## The starting design

The target was a Nocardia protein annotated as a general stress protein with an FMN-binding split barrel domain, and the binder was a 66-residue minibinder.

Target sequence: MAKLHAALAPLDTMMLTTIDRDHRLVSRPMAVEFAEFDGLVRLFAPIGAPVVSDITVRARVSVTYTSAELSVSIAGLAGVIRDPYRIARYWHHGLDRWIPGGPSSAVGIEVIVFEGRCWKVPAPASNSDDQAWVSAGSRAMRNAVNSSA

Starting design: MDDLKNKMDDAISMMEEILRRSGASPEVIERAKKRMKRVFRHMVEEWGYSEEDAIEALREVLRERA

Here is the predicted structure of the unmutated complex.
């Protein structure tokens, strides 16, 4: 968990995947805030966003991020927070362009992490022999099942 | 209802067994039990889940990890 927390702390956006009413997996980018003290991943949506109804029906979600140096995968349970005072506690200026009405026009989405994995590419090694887990295929999937808590 | 209590007890037992198989110490197991109870309370009190729905969601997560 400490390794996951350090990876999450600088991130501003992540992809949220939900299960919709038609049982399809749907993903979209969302603004994110991570609070190390309680370990929750918080995302924000406008009131009325369709993602909220997905979560209300099926709480199982995935939250992911990828870059040249870092990939993160979180499996968890999500819930919706509607109290504007609670939303305002985690509000930051980057959210204003996503939700112009501010915290009173938003809902919060909290994610409790049950499985979190991160992969870091050692940038300066140049000869990357093992960080290419994607090219190694199914071995990385096996390791994620065995090594994640 | 006794059914609800039994489902929560089953969930705790599932988690204990998963952790015991992985070599977790008794202290790690006790911390995990406390976390599961905190998660349950958060789902009910903060997210508005019924107790039944919260327990079933937790059991579902544990079944995937067993």
């Amino acid at each position: 968990m400490a390794k996951l927390h350090a990876a999450l702390a600088p991130l501003d956006t992540m992809m949220l995947t939900t299960i919709d009413r038609d049982h399809r997996l749907v993903s979209r980018p969302m603004a994110v805030e991570f609070a190390e003290f309680d370990g929750l991943v918080r995302l924000f949506a406008p009131i009325g966003a369709p993602v909220v109804s997905d979560i209300t029906v099926r709480a199982r979600v995935s939250v992911t991020y990828t870059s040249a140096e870092l990939s993160v995968s979180i499996a968890g349970l999500a819930g919706v927070i509607r109290d504007p005072y609670r939303i305002a506690r985690y509000w930051h200026h980057g959210l204003d362009r996503w939700i112009p009405g501010g915290p009173s026009s938003a809902v919060g989405i909290e994610v409790i992490v049950f499985e979190g994995r991160c992969w870091k590419v050692p940038a300066p090694a140049s000869n990357s022999d093992d960080q290419a887990w994607v090219s190694a295929g199914s071995r990385a999937m096996r390791n994620a099942v065995n090594s994640s808590a | 209802m006794d059914d609800l209590k039994n489902k929560m007890d089953d969930a705790i037992s599932m988690m204990e067994e998963i952790l015991r198989r992985s070599g977790a110490s008794p202290e790690v197991i006790e911390r995990a039990k406390k976390r599961m109870k905190r998660v349950f309370r958060h789902m009910v009190e903060e997210w508005g889940y019924s107790e039944e729905d919260a327990i079933e969601a937790l059991r579902e997560v544990l079944r995937e990890r067993a």

All structures and effects on binding were computed from a model's assessment of the interface, and none was measured.

The binder sat with its second and third helices against the target's strands. Its Val39, Met43, Trp47, Ala57, Leu58 and Val61 covered a hydrophobic patch formed by target Leu77, Ile112 and Phe114. At the edges, binder Glu46 and Glu64 formed salt bridges with target Arg86 and Arg60, respectively. This was the first working design.

## Mutant 1

Arg31Ala+Met43Ala+Trp47Phe+Glu64Ala shortened side chains on both helices. Arg31 had no lasting contact, Met43 touched target Leu77, Trp47 reached from Leu77 to Glu110 and Ile112, and Glu64 paired with target Arg60.

The model indicated greatly impaired binding and could not place the binder reliably. Lost hydrophobic contact may have contributed, but no single edit could be blamed. The edits were dropped.

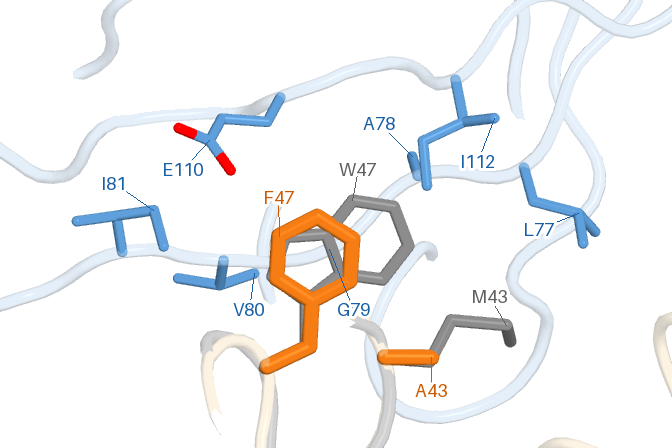
Trp47Phe+Met43Ala laid onto the earlier pose near target Leu77, Glu110 and Ile112, with old side chains gray, new ones orange and target residues blue. Dashes in these pictures mark polar contacts in a single prediction; the discussion ignores those that don't recur across predictions.

## Mutant 2

In Arg35Lys+Tyr49Trp+Glu60Trp+Glu64Asp, Arg35 and the loop residue Tyr49 had hydrogen-bonded to the target backbone at Val113 and Ala78. Glu60 had grazed target Arg60, the partner of Glu64.

Introduced into this binder, the edits impaired predicted binding and were discarded. The binder shifted, losing those hydrogen bonds and Met43's contact with target Leu77, although Asp64 kept the salt bridge. The backbone bonds may have helped seat the starting design.

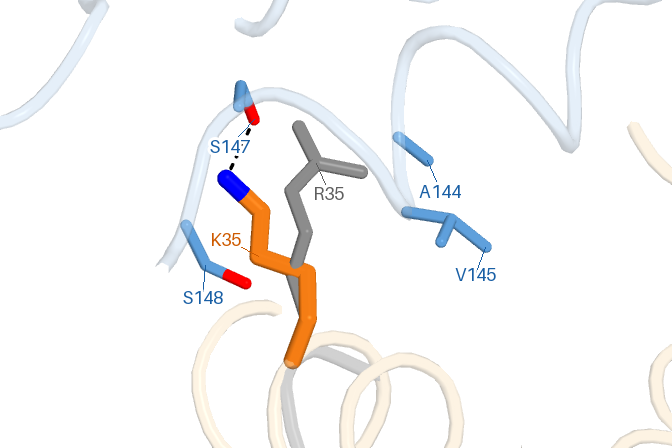
Arg35Lys near target Val145 and Ser148, with the old binder laid onto the new pose.

## Mutant 3

Val39Ile+Glu46Asp+Glu60Asp made conservative changes to residues facing target Ile112, Arg86 and Arg60, respectively.

Here computed binding held steady, and the working design stayed. Ile39 reached target Phe114 as well as Ile112, while the shorter Asp46 lost its salt bridge. The gain and loss may have offset each other.

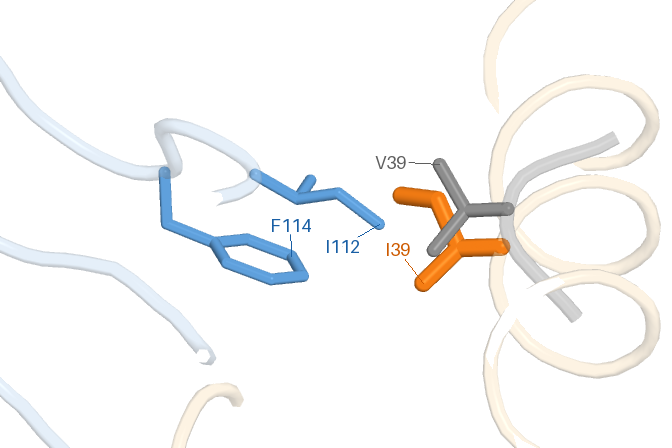
Val39Ile beside target Ile112 and Phe114.

## Mutant 4

Trp47Phe alone shrank a helix 2 ring that lay over target Leu77, Ala78, Gly79 and Ile112 and donated a hydrogen bond to Glu110.

Modelled engagement of the target persisted essentially unchanged. Phe47 gave up the hydrogen bond and target Leu77 but reached Ile81, suggesting that aromatic coverage mattered more than the indole's polar bond. Trp47 was retained.

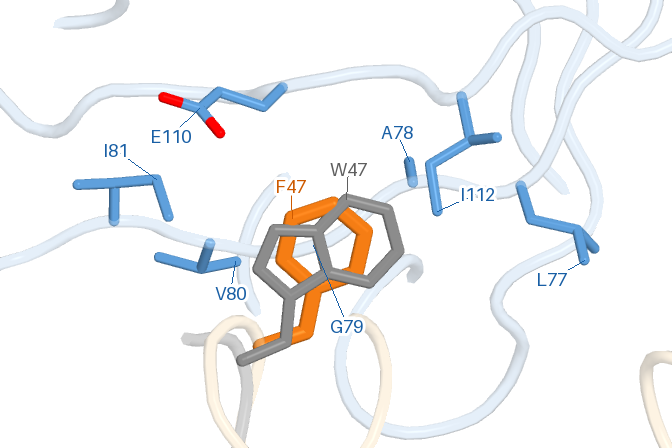
Trp47Phe against target Leu77 through Ile81, Glu110 and Ile112.

## Mutant 5

Ala57Glu put an acid on helix 3 where a methyl group had touched target Leu77.

In this variant, the predicted bond with the target was about as strong as in the working design. Glu57 left target Leu77 for a salt bridge with Arg58 and a hydrogen bond to the Ala59 backbone, apparently an even trade. It was not adopted.

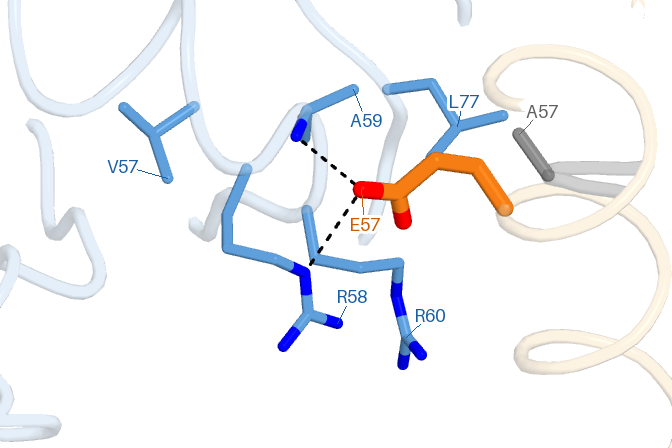
Ala57Glu near target Arg58, Ala59 and Leu77.

## Mutant 6

Met43Glu+Glu46Arg+Ala57Leu+Glu64Ala replaced Met43 and Ala57, both on target Leu77, and the acids paired with target Arg86 and Arg60.

The combination appeared in the model to impair binding severely and was rejected. No dependable pose emerged. Burying a charge beside target Leu77 or facing Arg86 with another arginine could each have been costly.

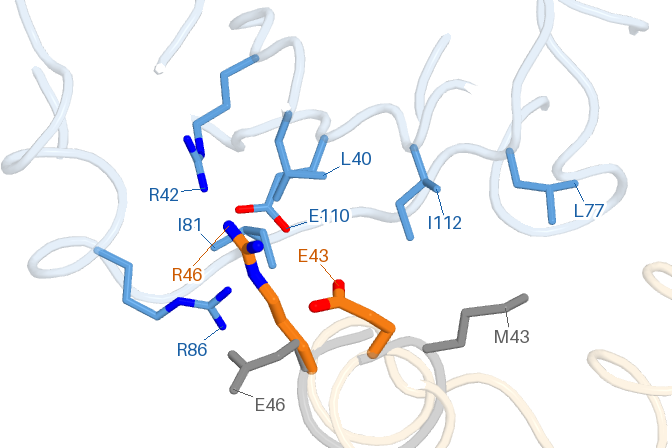
Met43Glu+Glu46Arg laid onto the earlier pose, near target Leu77 and Arg86.

## Mutant 7

Met43Tyr exchanged the flexible helix 2 side chain resting on target Leu77 for an aromatic ring.

The model's verdict was greatly impaired binding, with no trustworthy placement, so Met43 stayed. The site probably could not accommodate a rigid, bulky ring. A need for a snug hydrophobic fit would also agree with the earlier mutants carrying alanine or glutamate here.

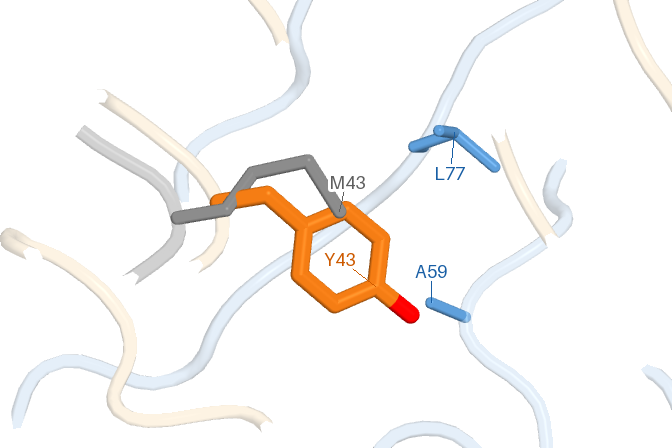
Met43Tyr beside target Ala59 and Leu77.

## Mutant 8

Ser22Arg+Arg35Phe+His42Tyr came next. Ser22, on helix 1, had no regular partner. Arg35 bonded to the backbone of target Val113, and His42 bonded to target Glu110 while touching Ile112.

Once introduced, these edits improved predicted binding, and the mutant became the working design. In a shifted pose, Phe35 met target Phe114 and Ser138, while Tyr42 kept the Glu110 bond and reached target Leu40. Arg22 stayed free, but binder Arg65 gained a salt bridge to target Glu115. Wider hydrophobic coverage plausibly helped, though no edit was isolated.

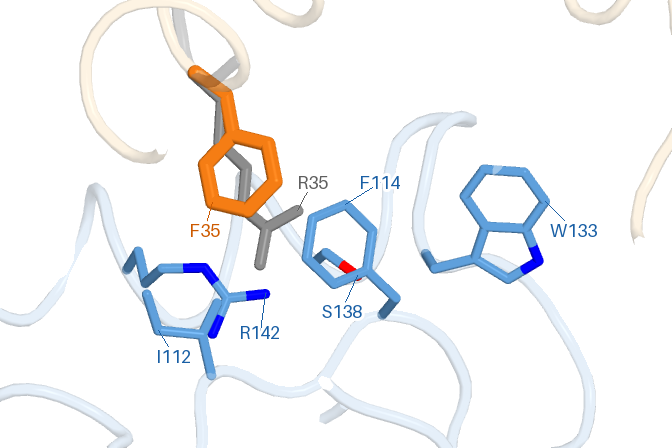
Arg35Phe near target Ile112, Phe114 and Ser138, with the old binder laid onto the new pose.

## Mutant 9

Glu60Pro+Glu64Arg+Arg65Ala altered helix 3 residues that formed salt bridges with target Arg58, Arg60 and Glu115, respectively.

Here the edits lowered computed binding and were set aside. The original bridges vanished, Arg64 paired with target Glu115, and binder Leu58 came off target Phe114 as the pose moved. Poorer charge matching was a likely cause, and proline may also have strained the helix.

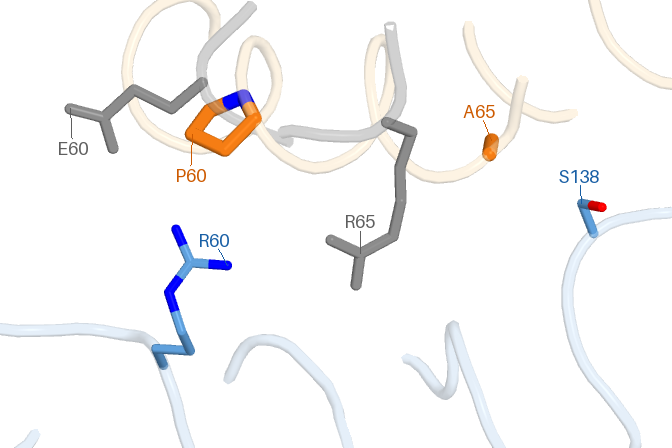
Arg65Ala+Glu60Pro with target Arg60 and Ser138, the old binder laid onto the new pose.

## Mutant 10

Arg65Met removed a charge near the end of helix 3, where the arginine had paired with target Glu115 and leaned on Trp133.

Predicted engagement of the target intensified, and the edit was carried forward. Met65 lay against target Phe114 and Glu115. As the binder resettled, its Arg22 took over the Glu115 bridge and its Phe35 reached target Ile112. The design seemed to gain nonpolar contact without sacrificing the charge pairing.

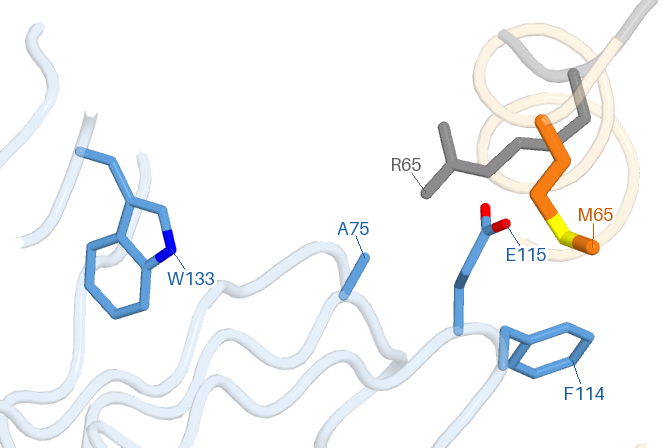
Arg65Met beside target Phe114, Glu115 and Trp133.

## Mutant 11

Tyr49Met+Leu58Phe+Met65Leu changed the loop and helix 3. Tyr49 had hydrogen-bonded to the backbone of target Ile55 and Ala78, while Leu58 and Met65 both touched target Phe114.

This variant's modelled bond with the target was far weaker than the working design's, and it was abandoned. Met49 found no stable contact, and in the altered pose binder Phe35, Val39 and Leu65 were all off target Phe114, although Phe58 touched it. Losing the loop's anchor and disturbing the hydrophobic cluster may both have counted.

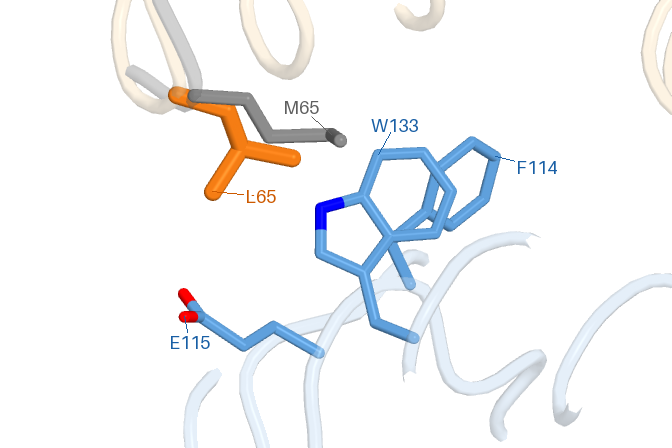
Met65Leu near target Phe114, Glu115 and Trp133, with the old binder laid onto the new pose.

## Mutant 12

Glu64Tyr replaced a helix 3 acid that both lay along target Arg60 and paired with its charge.

The edit appeared to have no real effect on predicted binding and was not kept. Tyr64 still rested on target Arg60, without the salt bridge. Binder Glu60 also lost its bridge to target Arg58, and binder Tyr49 its bond to target Ile55. Charge at position 64 thus seemed dispensable.

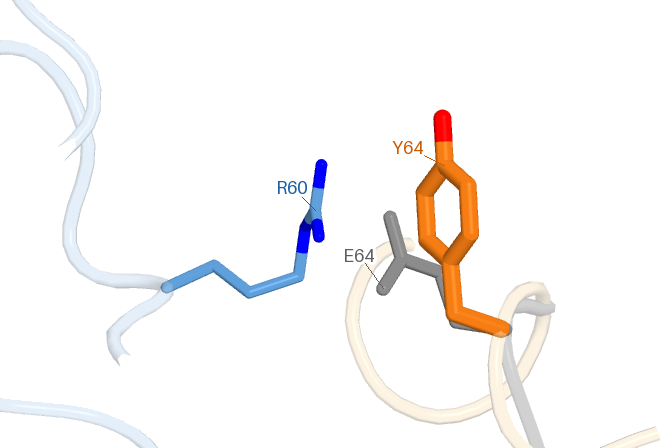
Glu64Tyr beside target Arg60, with the old binder laid onto the new pose.

## Mutant 13

Glu46Ser+Glu60Arg+Glu64Leu removed the acids paired with target Arg86, Arg58 and Arg60.

The model returned greatly impaired binding, so the working design stood. Ser46 made only a backbone hydrogen bond with target Arg86, the new arginine had no steady partner, and Leu64 lay on target Arg60. The pose slid, separating binder Val39 from target Phe114 and binder Ala57 from target Leu77. This arginine-rich surface probably disfavored the added net positive charge.

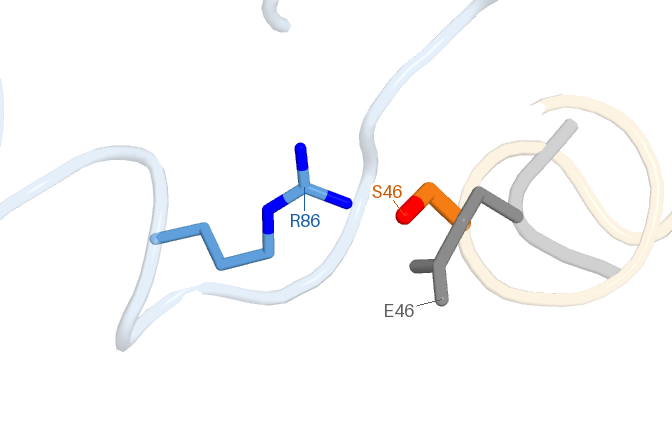
Glu46Ser beside target Arg86.

## Mutant 14

Asp53Phe+Ala57Ser+Glu60Asp+Glu64Ala ran along helix 3. Asp53 had no persistent contact, Ala57 touched target Leu77, and the glutamates paired with target Arg58 and Arg60.

Here computed binding rose, making this the working design. Phe53 covered target Val57 and Ala59, Ser57 stayed on target Leu77, Asp60 bridged both arginines, and Ala64 still touched target Arg60. A shift also brought binder Phe35 against target Met141. The new aromatic contact and shared salt bridge were plausible contributors, but could not be separated.

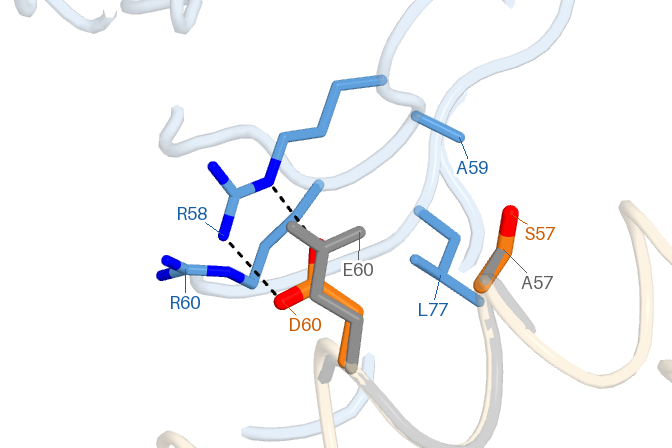
Glu60Asp+Ala57Ser near target Arg58, Arg60 and Leu77, with the old binder laid onto the new pose.

## Mutant 15

In Phe35Leu+Tyr42Gln+Asp60Glu, Phe35 had touched target Ile112, Phe114 and Met141, Tyr42 had met target Leu40 and Glu110, and Asp60 had bridged target Arg58 and Arg60.

Here the edits reduced predicted binding and were dropped. The binder moved, Leu35 made no lasting contact, Gln42 only brushed the surface, and Glu60 lay on target Arg60 without a salt bridge. The rings probably supplied coverage that their replacements lacked, though lost charge pairing could also have mattered.

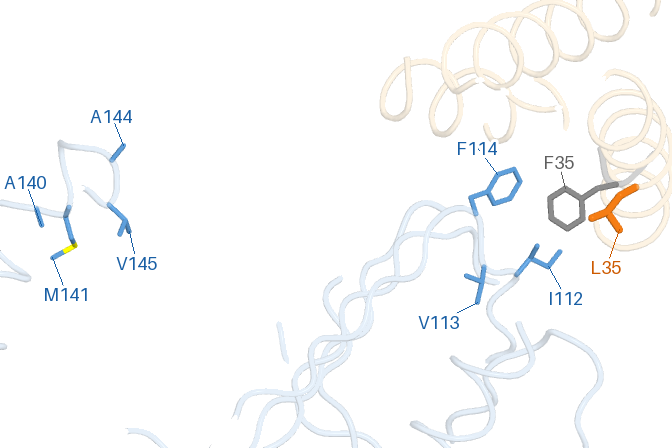
Phe35Leu near target Ile112, Phe114 and Met141.

## Mutant 16

Arg38Met+Tyr42Met+Trp47His+Phe53Gln changed an arginine that skimmed target Val145, along with aromatics lying on target Leu40, Leu77 and Val57, respectively.

Modelled engagement of the target waned, and the edits were not kept. His47 still bonded to target Glu110 but left Leu77 and Ala78. Met42 touched target Ile112 and Gln53 grazed target Thr56, while a shift put binder Glu46 near the like-charged target Glu110. Reduced aromatic coverage and repulsion were likely reasons.

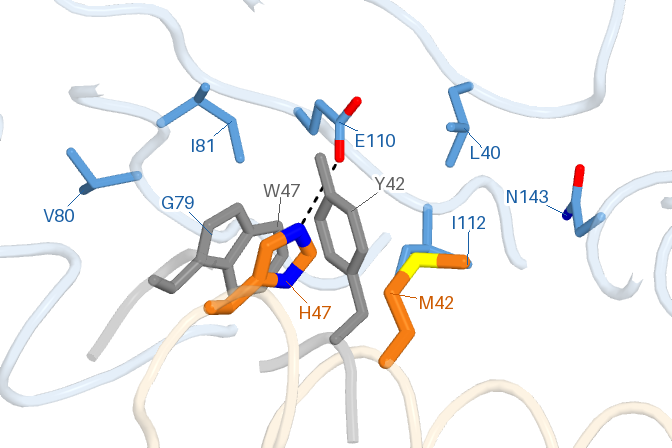
Trp47His+Tyr42Met near target Leu40, Gly79, Glu110 and Ile112.

## The final design

Mutant 14 was the best overall, with predicted binding far better than at the start. It carried Ser22Arg+Arg35Phe+His42Tyr+Asp53Phe+Ala57Ser+Glu60Asp+Glu64Ala+Arg65Met, and its interface was modelled with confidence.

Final design: MDDLKNKMDDAISMMEEILRRRGASPEVIERAKKFMKRVFRYMVEEWGYSEEFAIESLRDVLRAMA

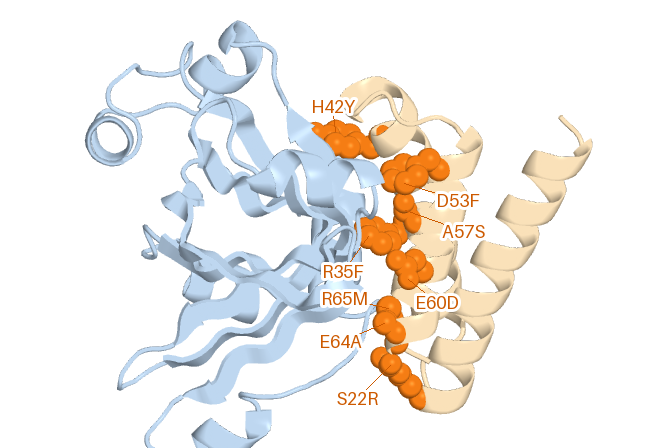
The whole final complex, with the target pale blue, the binder pale orange and side chains that differ from the start as orange spheres.

## What this target wants

The predictions favored broad hydrophobic coverage of target Leu77, Ile112 and Phe114, supplied by binder Phe35, Val39, Met43, Trp47, Leu58, Val61 and Met65. Single edits supported methionine over tyrosine at 43, methionine over arginine at 65, and either tryptophan or phenylalanine at 47. Support for aromatics at 35, 42 and 53, and for Tyr49 as a backbone hydrogen-bond partner, came only from combined edits.

Around that patch, the model preferred complementary charges: binder Glu46 for target Arg86, binder Asp60 for target Arg58 and Arg60, and binder Arg22 for target Glu115. Binder positions 57 and 64 were more tolerant.

The predictions argued against a bulky ring at 43 and, less directly, against a tiny or charged residue there, proline within helix 3, stripping away the interface aromatics, or pointing positive charges at the target's arginines.